Reading an antibody interface with Spore-associated protein A

The starting design is an antibody Fv, made of a VH and a VL chain, that sits across several strands and a neighbouring loop of Spore-associated protein A from an unclassified Streptomyces. Every structure here is modelled, and every verdict on binding is a prediction drawn from such a model, not a measurement.

Target sequence: MTISPVAHAGGYGCAGNLIDQHRAVAYPGQVLYGYFYLYYDPATGRNCGVMVSNTDGGSGVSKPMVAGIYVCNTPPGTLCNSASTWDEDAGNYKTFAGPVSVNAAGKCISVGGSIEYAGRKAIVDTDSYHCG

Starting design: VH: DVQLQESGPSLVKPSQTLSLTCSVTGDSVSSGYWSWIRKFPGNRLEYMGFVNFFGLTFYNPSLKSRISITRDTSKNQYYLDLNSVTTEDTATYYCANDAEQYWGQGTLVTVSA VL: DIVLTQSPATLSVTPGNSVSLSCRASQSVDAKLHWYQQKSHESPRLLIKYASQLESGIPSRFSGSGSGTDFTLSINSVETEDFGMYFCQQTSGYPRTFGGGTKLEIK

In silico complex, binder last:
């Protein structure tokens, strides 16, 4: 497994501090396939995300992976069904998808993505949050 | 207002692929969440899956990789393909958006030899 | 899958009376529980979203409460147009699931 050479703030091409993470749990079977990591860089005001697979999620094996981040128009705690801008990275990757980033100053975001491996698909799909 | 309308065959033979189209007006399929739901005889509803903003899809595991949901933003349509159907797939099929706020009228699909 | 159990299966009521319909989840769904009405030969209609938020255009006699695993849809002073099927849906876990429904019928 390739991990970021930086064991500090930032990672996987995202700058700033880790501010959240989300479990990517695969169905069927509810197997943890990895994490979506969300970073915030106060120097630029950008939110940045990355979807990282673990061993059970096929780290090291080329497989479909997606990372995405949206600037949401919907209230916090609700589905992000309206977005003004977004960034996404989708492809066949061995370790991670991303980085993806947006400037969401004064607005909410949503993050999401997927890992497909071994007949299962893990998904992350947050509500509108991190408003500010 | 957002309006959704299902179209496709009303009769499909076992082992064939069921293909349905949802035509959307009043909103763009390139924004939001776009779902397929079906209602079996006996009033049981099953959530089949969605496609969202950046093309993220989720499919109910009960459908065992038989399902595909795709979209065509130039036609403002999204699609259901369900392959290898059996008589147990006989149901009324609905397209719906946005935590299922707006639903199509539904289309009955019968799977029969 | 998160199982939603609706009770009662059938509820007979005289118009003008008030009723409560129950939806119980097999694990916490936080507030991500939504209520739909479906009349004969119609598509489902969203009534309540996120447990307690009344959808625009829905009469104020409808209300929702609860969080976690126990949820209630209340209809104050049932009108004849309210008879039909009522379904709850959770969007907290995958797959999203529906309850088996409650039929509201005239007594």
């Amino acid at each position: 497994m390739t991990i970021s050479p930086v064991a500090h703030a930032g990672g996987y091409g995202c700058a700033g501090n880790l501010i959240d993470q989300h479990r990517a749990v695969a169905y069927p079977g509810q197997v943890l396939y990895g994490y979506f990591y969300l970073y915030y860089d106060p120097a630029t005001g950008r939110n940045c995300g990355v979807m990282v697979s673990n061993t059970d999620g096929g780290s090291g094996v080329s497989k479909p992976m997606v990372a995405g981040i949206y600037v949401c128009n919907t209230p916090p705690g609700t589905l992000c069904n309206s977005a003004s801008t977004w960034d996404e990275d989708a492809g066949n990757y061995k370790t991670f998808a991303g980085p993806v980033s947006v400037n969401a100053a004064g607005k909410c975001i949503s993050v999401g993505g997927s890992i497909e491996y071994a007949g299962r698909k893990a998904i992350v799909d947050t509500d509108s949050y991190h408003c500010g | 207002d957002v309006q959704l309308q299902e179209s496709g065959p009303s009769l499909v033979k076992p082992s064939q692929t069921l293909s349905l189209t949802c035509s959307v007006t009043g909103d763009s399929v390139s924004s939001g969440y776009w779902s397929w739901i079906r209602k079996f005889p006996g009033n049981r509803l099953e959530y089949m899956g969605f496609v969202n903003f950046f093309g993220l899809t989720f499919y109910n595991p009960s459908l065992k990789s038989r399902i595909s949901i795709t979209r065509d933003t130039s036609k403002n349509q999204y699609y259901l393909d369900l392959n290898s159907v059996t008589t147990e797939d006989t149901a009324t099929y609905y397209c719906a958006n946005d935590a299922e706020q707006y639903w199509g009228q539904g289309t009955l699909v019968t799977v029969s030899a | 899958d998160i199982v939603l159990t609706q009770s009662p299966a059938t509820l007979s009521v005289t118009p003008g009376n008030s009723v409560s319909l129950s939806c119980r989840a097999s694990q916490s769904v936080d507030a991500k529980l939504h209520w739909y009405q479906q009349k004969s030969h119609e598509s489902p209609r969203l009534l309540i979203k996120y447990a307690s938020q009344l959808e625009s255009g829905i009469p104020s006699r409808f209300s929702g409460s609860g969080s976690g695993t126990d949820f209630t849809l209340s209809i104050n002073s049932v009108e004849t147009e309210d008879f039909g099927m009522y379904f709850c849906q959770q969007t907290s876990g995958y797959p999203r699931t529906f309850g088996g429904g409650t039929k509201l019928e005239i007594k």

Numbering runs sequentially along each chain. Binder residues carry VH or VL, and the others belong to the target.

On the strands, VH Phe53 and VH Phe54 meet target Tyr70, while VH Leu56, VH Phe58 and VL Tyr94 gather around Ile123. VH Tyr33 spans Leu79 and Asp125, VL Tyr50 lies against the loop at Thr78, and VL Lys32 forms a salt bridge with Asp127. Each design is compared with the baseline, the best design so far.

What happens with VH Phe50Arg + VL Tyr50Glu, in CDR-H2 and CDR-L2?

Result: The design comes out far behind in the prediction. In the baseline, VH Phe50 grazes Ile123 and Asp125, while VL Tyr50 rests on Thr78 and hydrogen-bonds to the Leu79 backbone. The variant cannot be placed reliably on the target. Burying charges where rings sat may be costly, but neither replacement can be blamed alone.

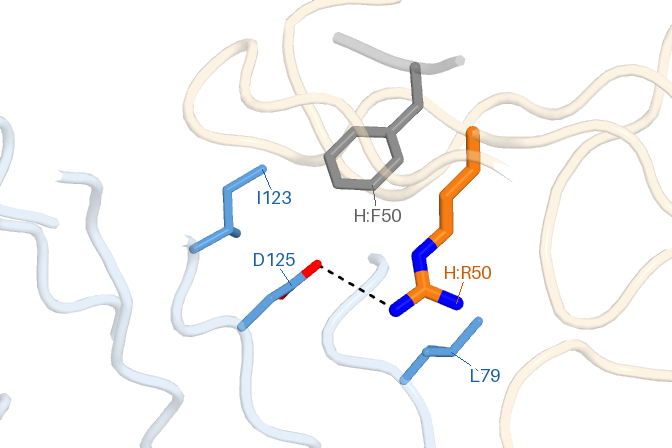
VH Phe50Arg, with the old side chain in gray, the new one in orange, and target Leu79, Ile123 and Asp125 in blue. Dashes in these pictures mark polar contacts in a single prediction; only those that persist from model to model count as bonds in the text.

How does VH Phe50Tyr fare?

Result: It is predicted to impair binding. The added hydroxyl allows a hydrogen bond to Asp125, and VH Tyr33 gains contact with Asn81, but the backbone of VH Thr57 loses its bond to Lys121. The new bond may not repay the cost of stripping water from polar groups and shifting the neighbours.

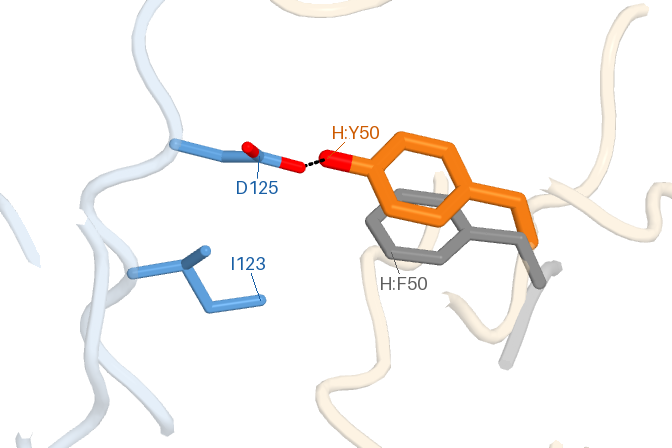
VH Phe50Tyr beside target Ile123 and Asp125.

What about VH Gly32Asn + VH Phe53Thr, in CDR-H1 and CDR-H2?

Result: The pair underperforms badly in silico. VH Gly32 originally brushes Asn81 and VH Phe53 leans on Tyr70, whereas the variant has no dependable placement. Crowding at the glycine site or loss of the ring could each be responsible.

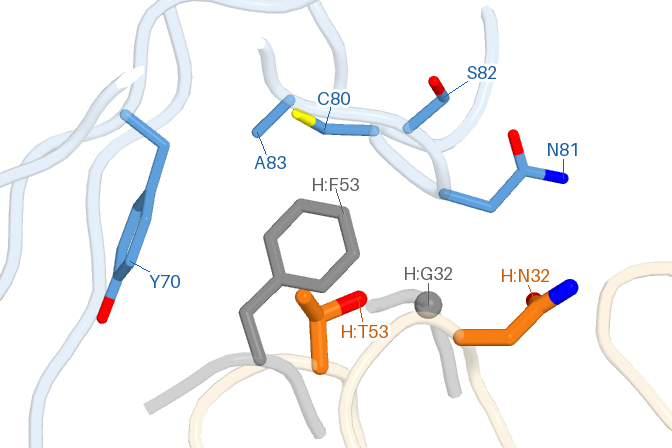
VH Gly32Asn + VH Phe53Thr with target Tyr70 and Cys80 to Ala83.

What does VH Asp98Leu do in CDR-H3?

Result: It is predicted to be deleterious. The aspartate only skims Leu79, and leucine finds no lasting contact, although VL Tyr50 gains packing and a hydrogen bond at Gly77. A nearby hydrophobic target residue apparently does not make this a hydrophobic site, though the contacts leave the loss largely unexplained.

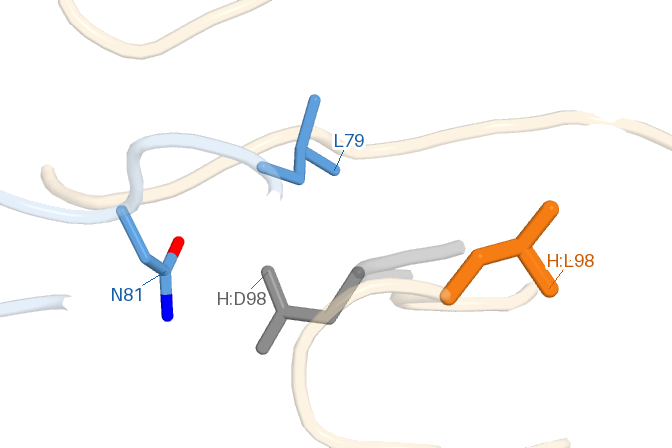
VH Asp98Leu near target Leu79 and Asn81.

Where does VH Phe53Gln + VH Asp98Leu land?

Result: It lands far behind the baseline in the prediction. The model settles on no trustworthy arrangement. Since VH Asp98Leu alone costs less, the further damage probably comes from exchanging the ring against Tyr70 for a flexible, polar side chain.

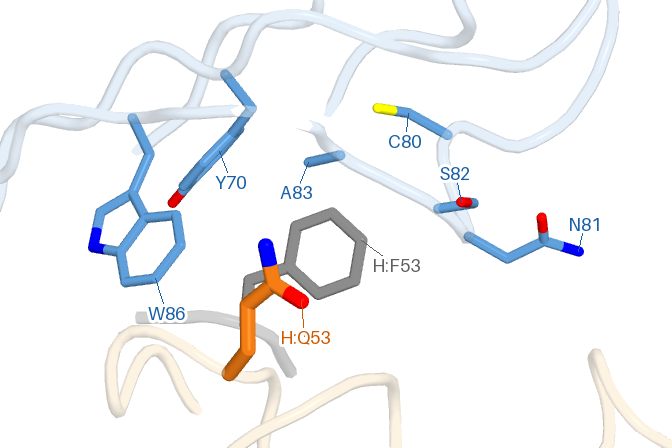
VH Phe53Gln with target Tyr70, Cys80 to Ala83 and Trp86.

What follows from VH Phe53Trp + VH Phe54Thr?

Result: The pair is predicted to improve binding and becomes the baseline. VH Trp53 keeps the Tyr70 contact, spreads over Cys80, Asn81, Ser82 and Ala83, and hydrogen-bonds to the Cys80 backbone. VH Thr54 also stays on Tyr70, but gives up the phenylalanine's contacts with Val66, Gly68 and Glu88. Tryptophan's broad ring and NH donor plausibly suit a loop with exposed backbone, and a smaller neighbour may give it room. Their separate contributions are unknown.

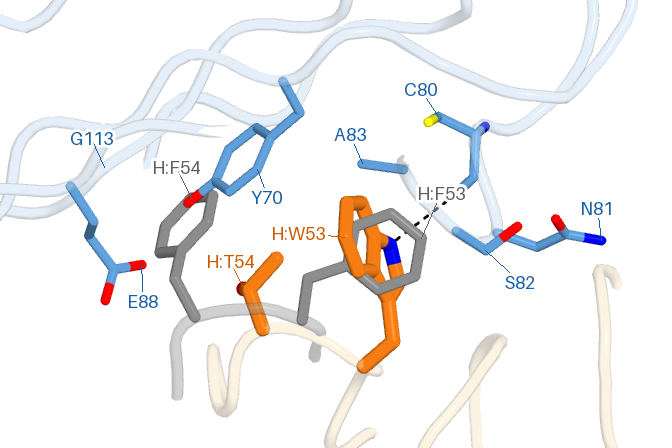
VH Phe53Trp + VH Phe54Thr with target Tyr70, Cys80 to Ala83, Glu88 and Gly113.

How does VH Trp53Met + VH Asp98Met compare?

Result: It is predicted to be strongly deleterious. The baseline has VH Trp53 across the loop and VH Asp98 just reaching Leu79 and Asn81, while the variant's position is uncertain. Methionine is hydrophobic but offers neither a flat face nor a side-chain donor, which may matter at VH position 53. Losing the aspartate may contribute too.

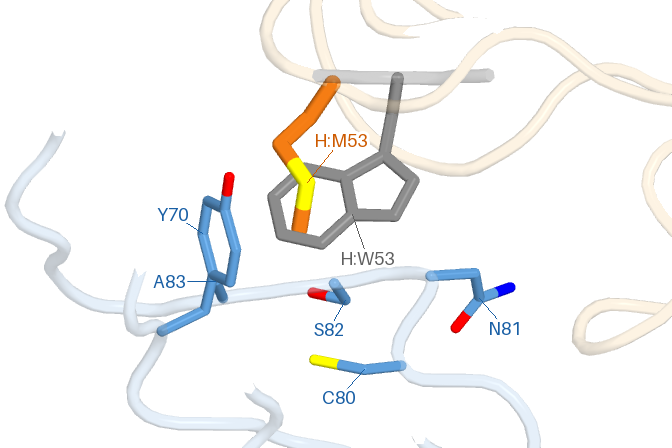
VH Trp53Met with target Tyr70 and Cys80 to Ala83.

What is the effect of VH Thr57Ser + VL Lys32Asn, in CDR-H2 and CDR-L1?

Result: The design underperforms by a wide margin in silico. VH Thr57 hydrogen-bonds to Lys121 in the baseline, and VL Lys32 pairs with Asp127. No reliable complex emerges for the variant. Short, neutral asparagine cannot keep a salt bridge, which is a likely cost, although serine's missing methyl group could also matter.

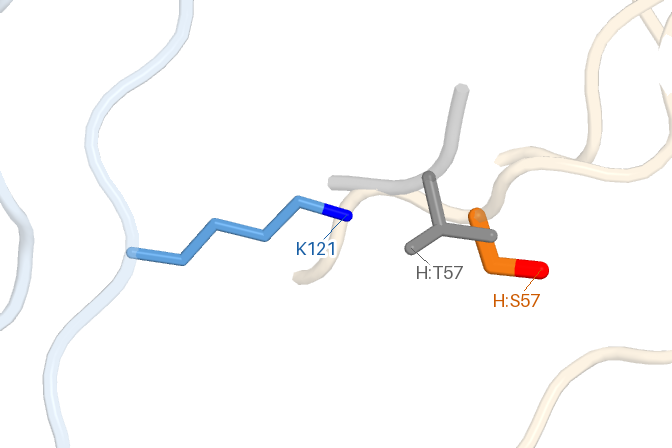
VH Thr57Ser near target Lys121, with the variant laid onto the baseline's pose.

What happens with VH Asn52Gly in CDR-H2?

Result: It is predicted to impair binding severely. Asparagine makes only glancing contact with Asp125, and glycine makes none that persists. So small a contact change does not explain the drop. Glycine may loosen the loop that presents VH Trp53.

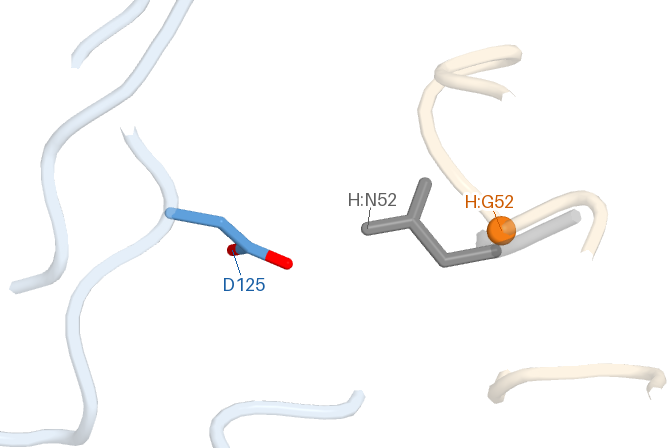
VH Asn52Gly near target Asp125.

How does VH Ala99Val fare in CDR-H3?

Result: It comes out ahead in the prediction and is carried forward. Alanine scarcely reaches Leu79, whereas valine nestles against it, probably because its branched hydrocarbon fills a small gap. VH Asp98 also gains a hydrogen bond to Asn81, while VH Trp53 loses its packing against Cys80.

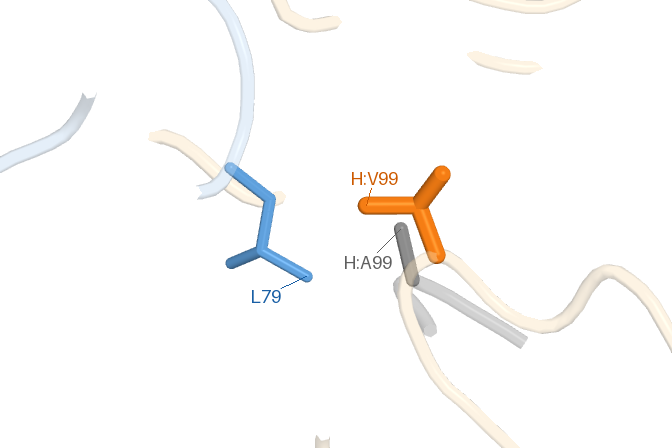
VH Ala99Val beside target Leu79.

What does VH Tyr33Gln do in CDR-H1?

Result: The replacement is predicted to be highly deleterious. Glutamine still touches Leu79 and hydrogen-bonds to Asp125, but the ring's packing against Asp125 disappears, as does the bond from VL Tyr94 to that residue. The aromatic shape seems to matter beyond the hydrogen bond it delivers.

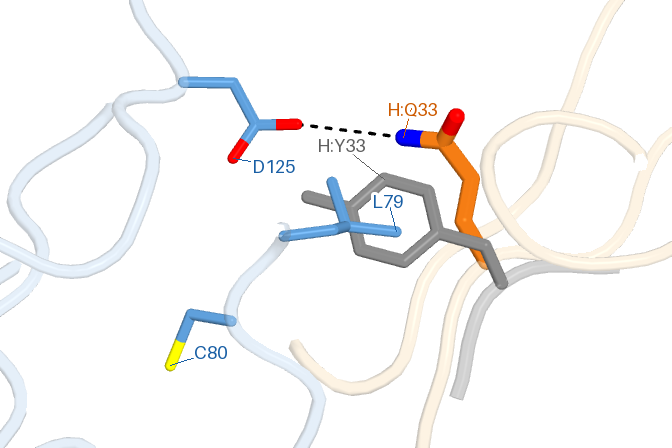
VH Tyr33Gln with target Leu79, Cys80 and Asp125.

What about VL Tyr50Phe?

Result: It underperforms the baseline in silico. Without the hydroxyl, the bond to the Leu79 backbone goes, and the ring no longer stays on Thr78. VH Asp98 also loses hold of Leu79 and Asn81, although VH Trp53 regains packing against Cys80. The hydroxyl appears to tether the ring to the target loop.

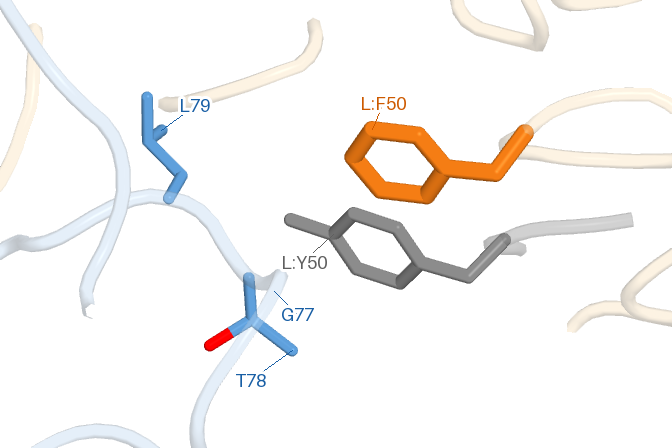
VL Tyr50Phe with target Gly77, Thr78 and Leu79.

How does VL Arg96Lys, in CDR-L3, compare?

Result: It comes out behind in the prediction. Arginine lightly touches Leu79, and lysine has no stable partner on the target. VH Trp53 again picks up Cys80, but VH Val99 leaves Leu79, VL Tyr50 leaves Thr78, and VH Asp98 loses its bond to Asn81. With charge unchanged, arginine's reach and flat guanidinium group may be what organizes these residues.

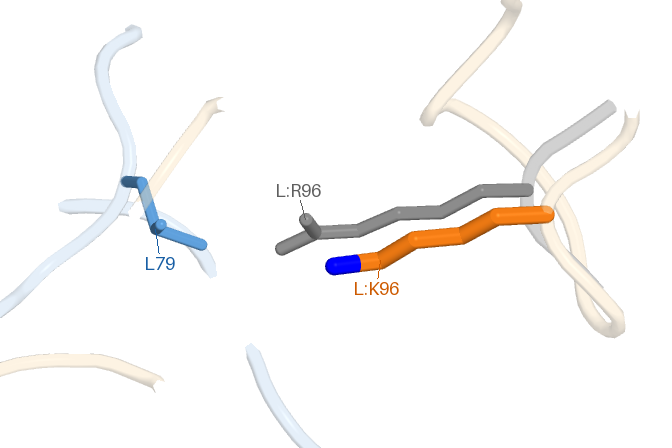
VL Arg96Lys near target Leu79.

What follows from VH Trp53Ser + VH Thr54Val?

Result: The pair is predicted to impair binding greatly. Both baseline residues touch Tyr70, and the variant yields no credible docking. Serine is too small to cover the surface that tryptophan does, which fits the other designs lacking a ring here, but valine's share cannot be separated.

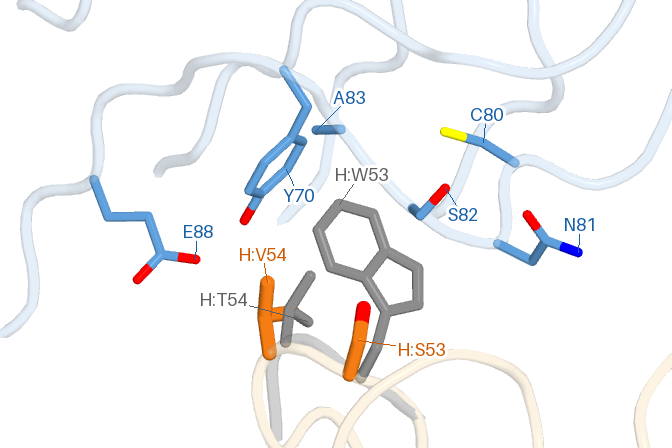
VH Trp53Ser + VH Thr54Val laid onto the baseline's pose, with target Tyr70, Cys80 to Ala83 and Glu88.

What is the effect of VL Tyr94Leu in CDR-L3?

Result: It outperforms the baseline in silico and is kept. Leucine retains the contact with Ile123 and the hydrogen bond from its own backbone to Tyr27, while giving up packing against Tyr27 and the bond to Asp125. These losses do not explain a gain. Leucine may simply fit more comfortably beside hydrophobic Ile123.

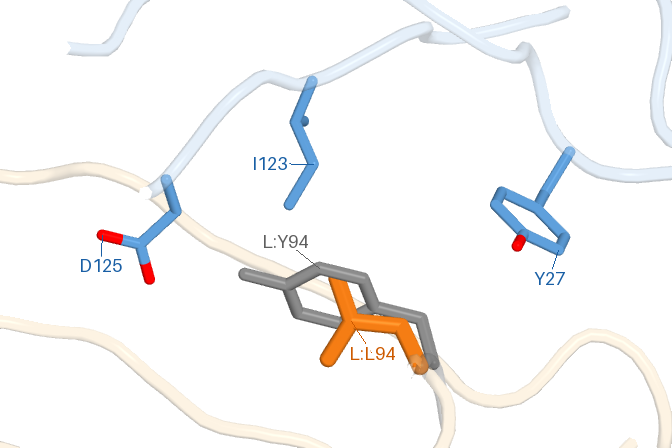
VL Tyr94Leu with target Tyr27, Ile123 and Asp125.

The best design overall carries VH Phe53Trp + VH Phe54Thr + VH Ala99Val + VL Tyr94Leu. It comes out far ahead of the start in the prediction, and its interface is modelled with confidence.

Final design: VH: DVQLQESGPSLVKPSQTLSLTCSVTGDSVSSGYWSWIRKFPGNRLEYMGFVNWTGLTFYNPSLKSRISITRDTSKNQYYLDLNSVTTEDTATYYCANDVEQYWGQGTLVTVSA VL: DIVLTQSPATLSVTPGNSVSLSCRASQSVDAKLHWYQQKSHESPRLLIKYASQLESGIPSRFSGSGSGTDFTLSINSVETEDFGMYFCQQTSGLPRTFGGGTKLEIK

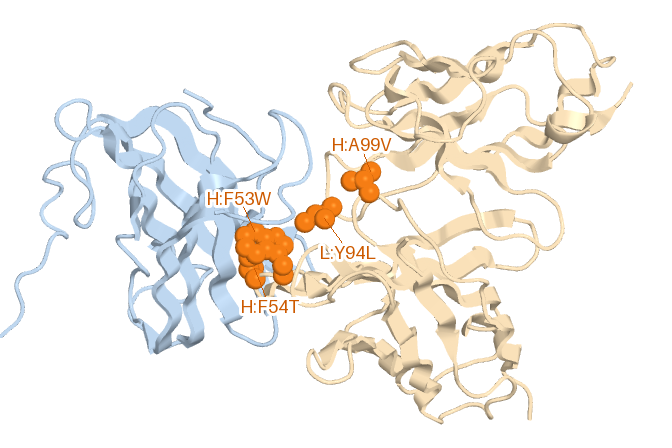
The final complex, with the target in pale blue, the binder in pale orange, and side chains that differ from the start as orange spheres.

The predictions favor a binder that grips the target loop from Thr78 to Ala83 while covering the adjacent strands. On the loop, they favor tryptophan at VH 53, paired with threonine at VH 54 beside Tyr70, a compact hydrophobic valine at VH 99 against Leu79, and tyrosine at VL 50 with its hydroxyl on the target backbone. On the strands, they favor VH Tyr33 at Asp125 and nonpolar side chains, including VL Leu94, around Ile123. VH Thr57 and VL Lys32 supply polar links to Lys121 and Asp127, though they are tested only together.

The predictions disfavor removing the rings at VH 33 and VH 53, or adding polarity at VH 50. They also favor keeping VH Asn52, VH Asp98 and VL Arg96, whose importance may lie partly in supporting their neighbours. An extra hydrogen bond to Asp125 is no guarantee of better predicted binding, and the fit of the surrounding side chains appears to count for more.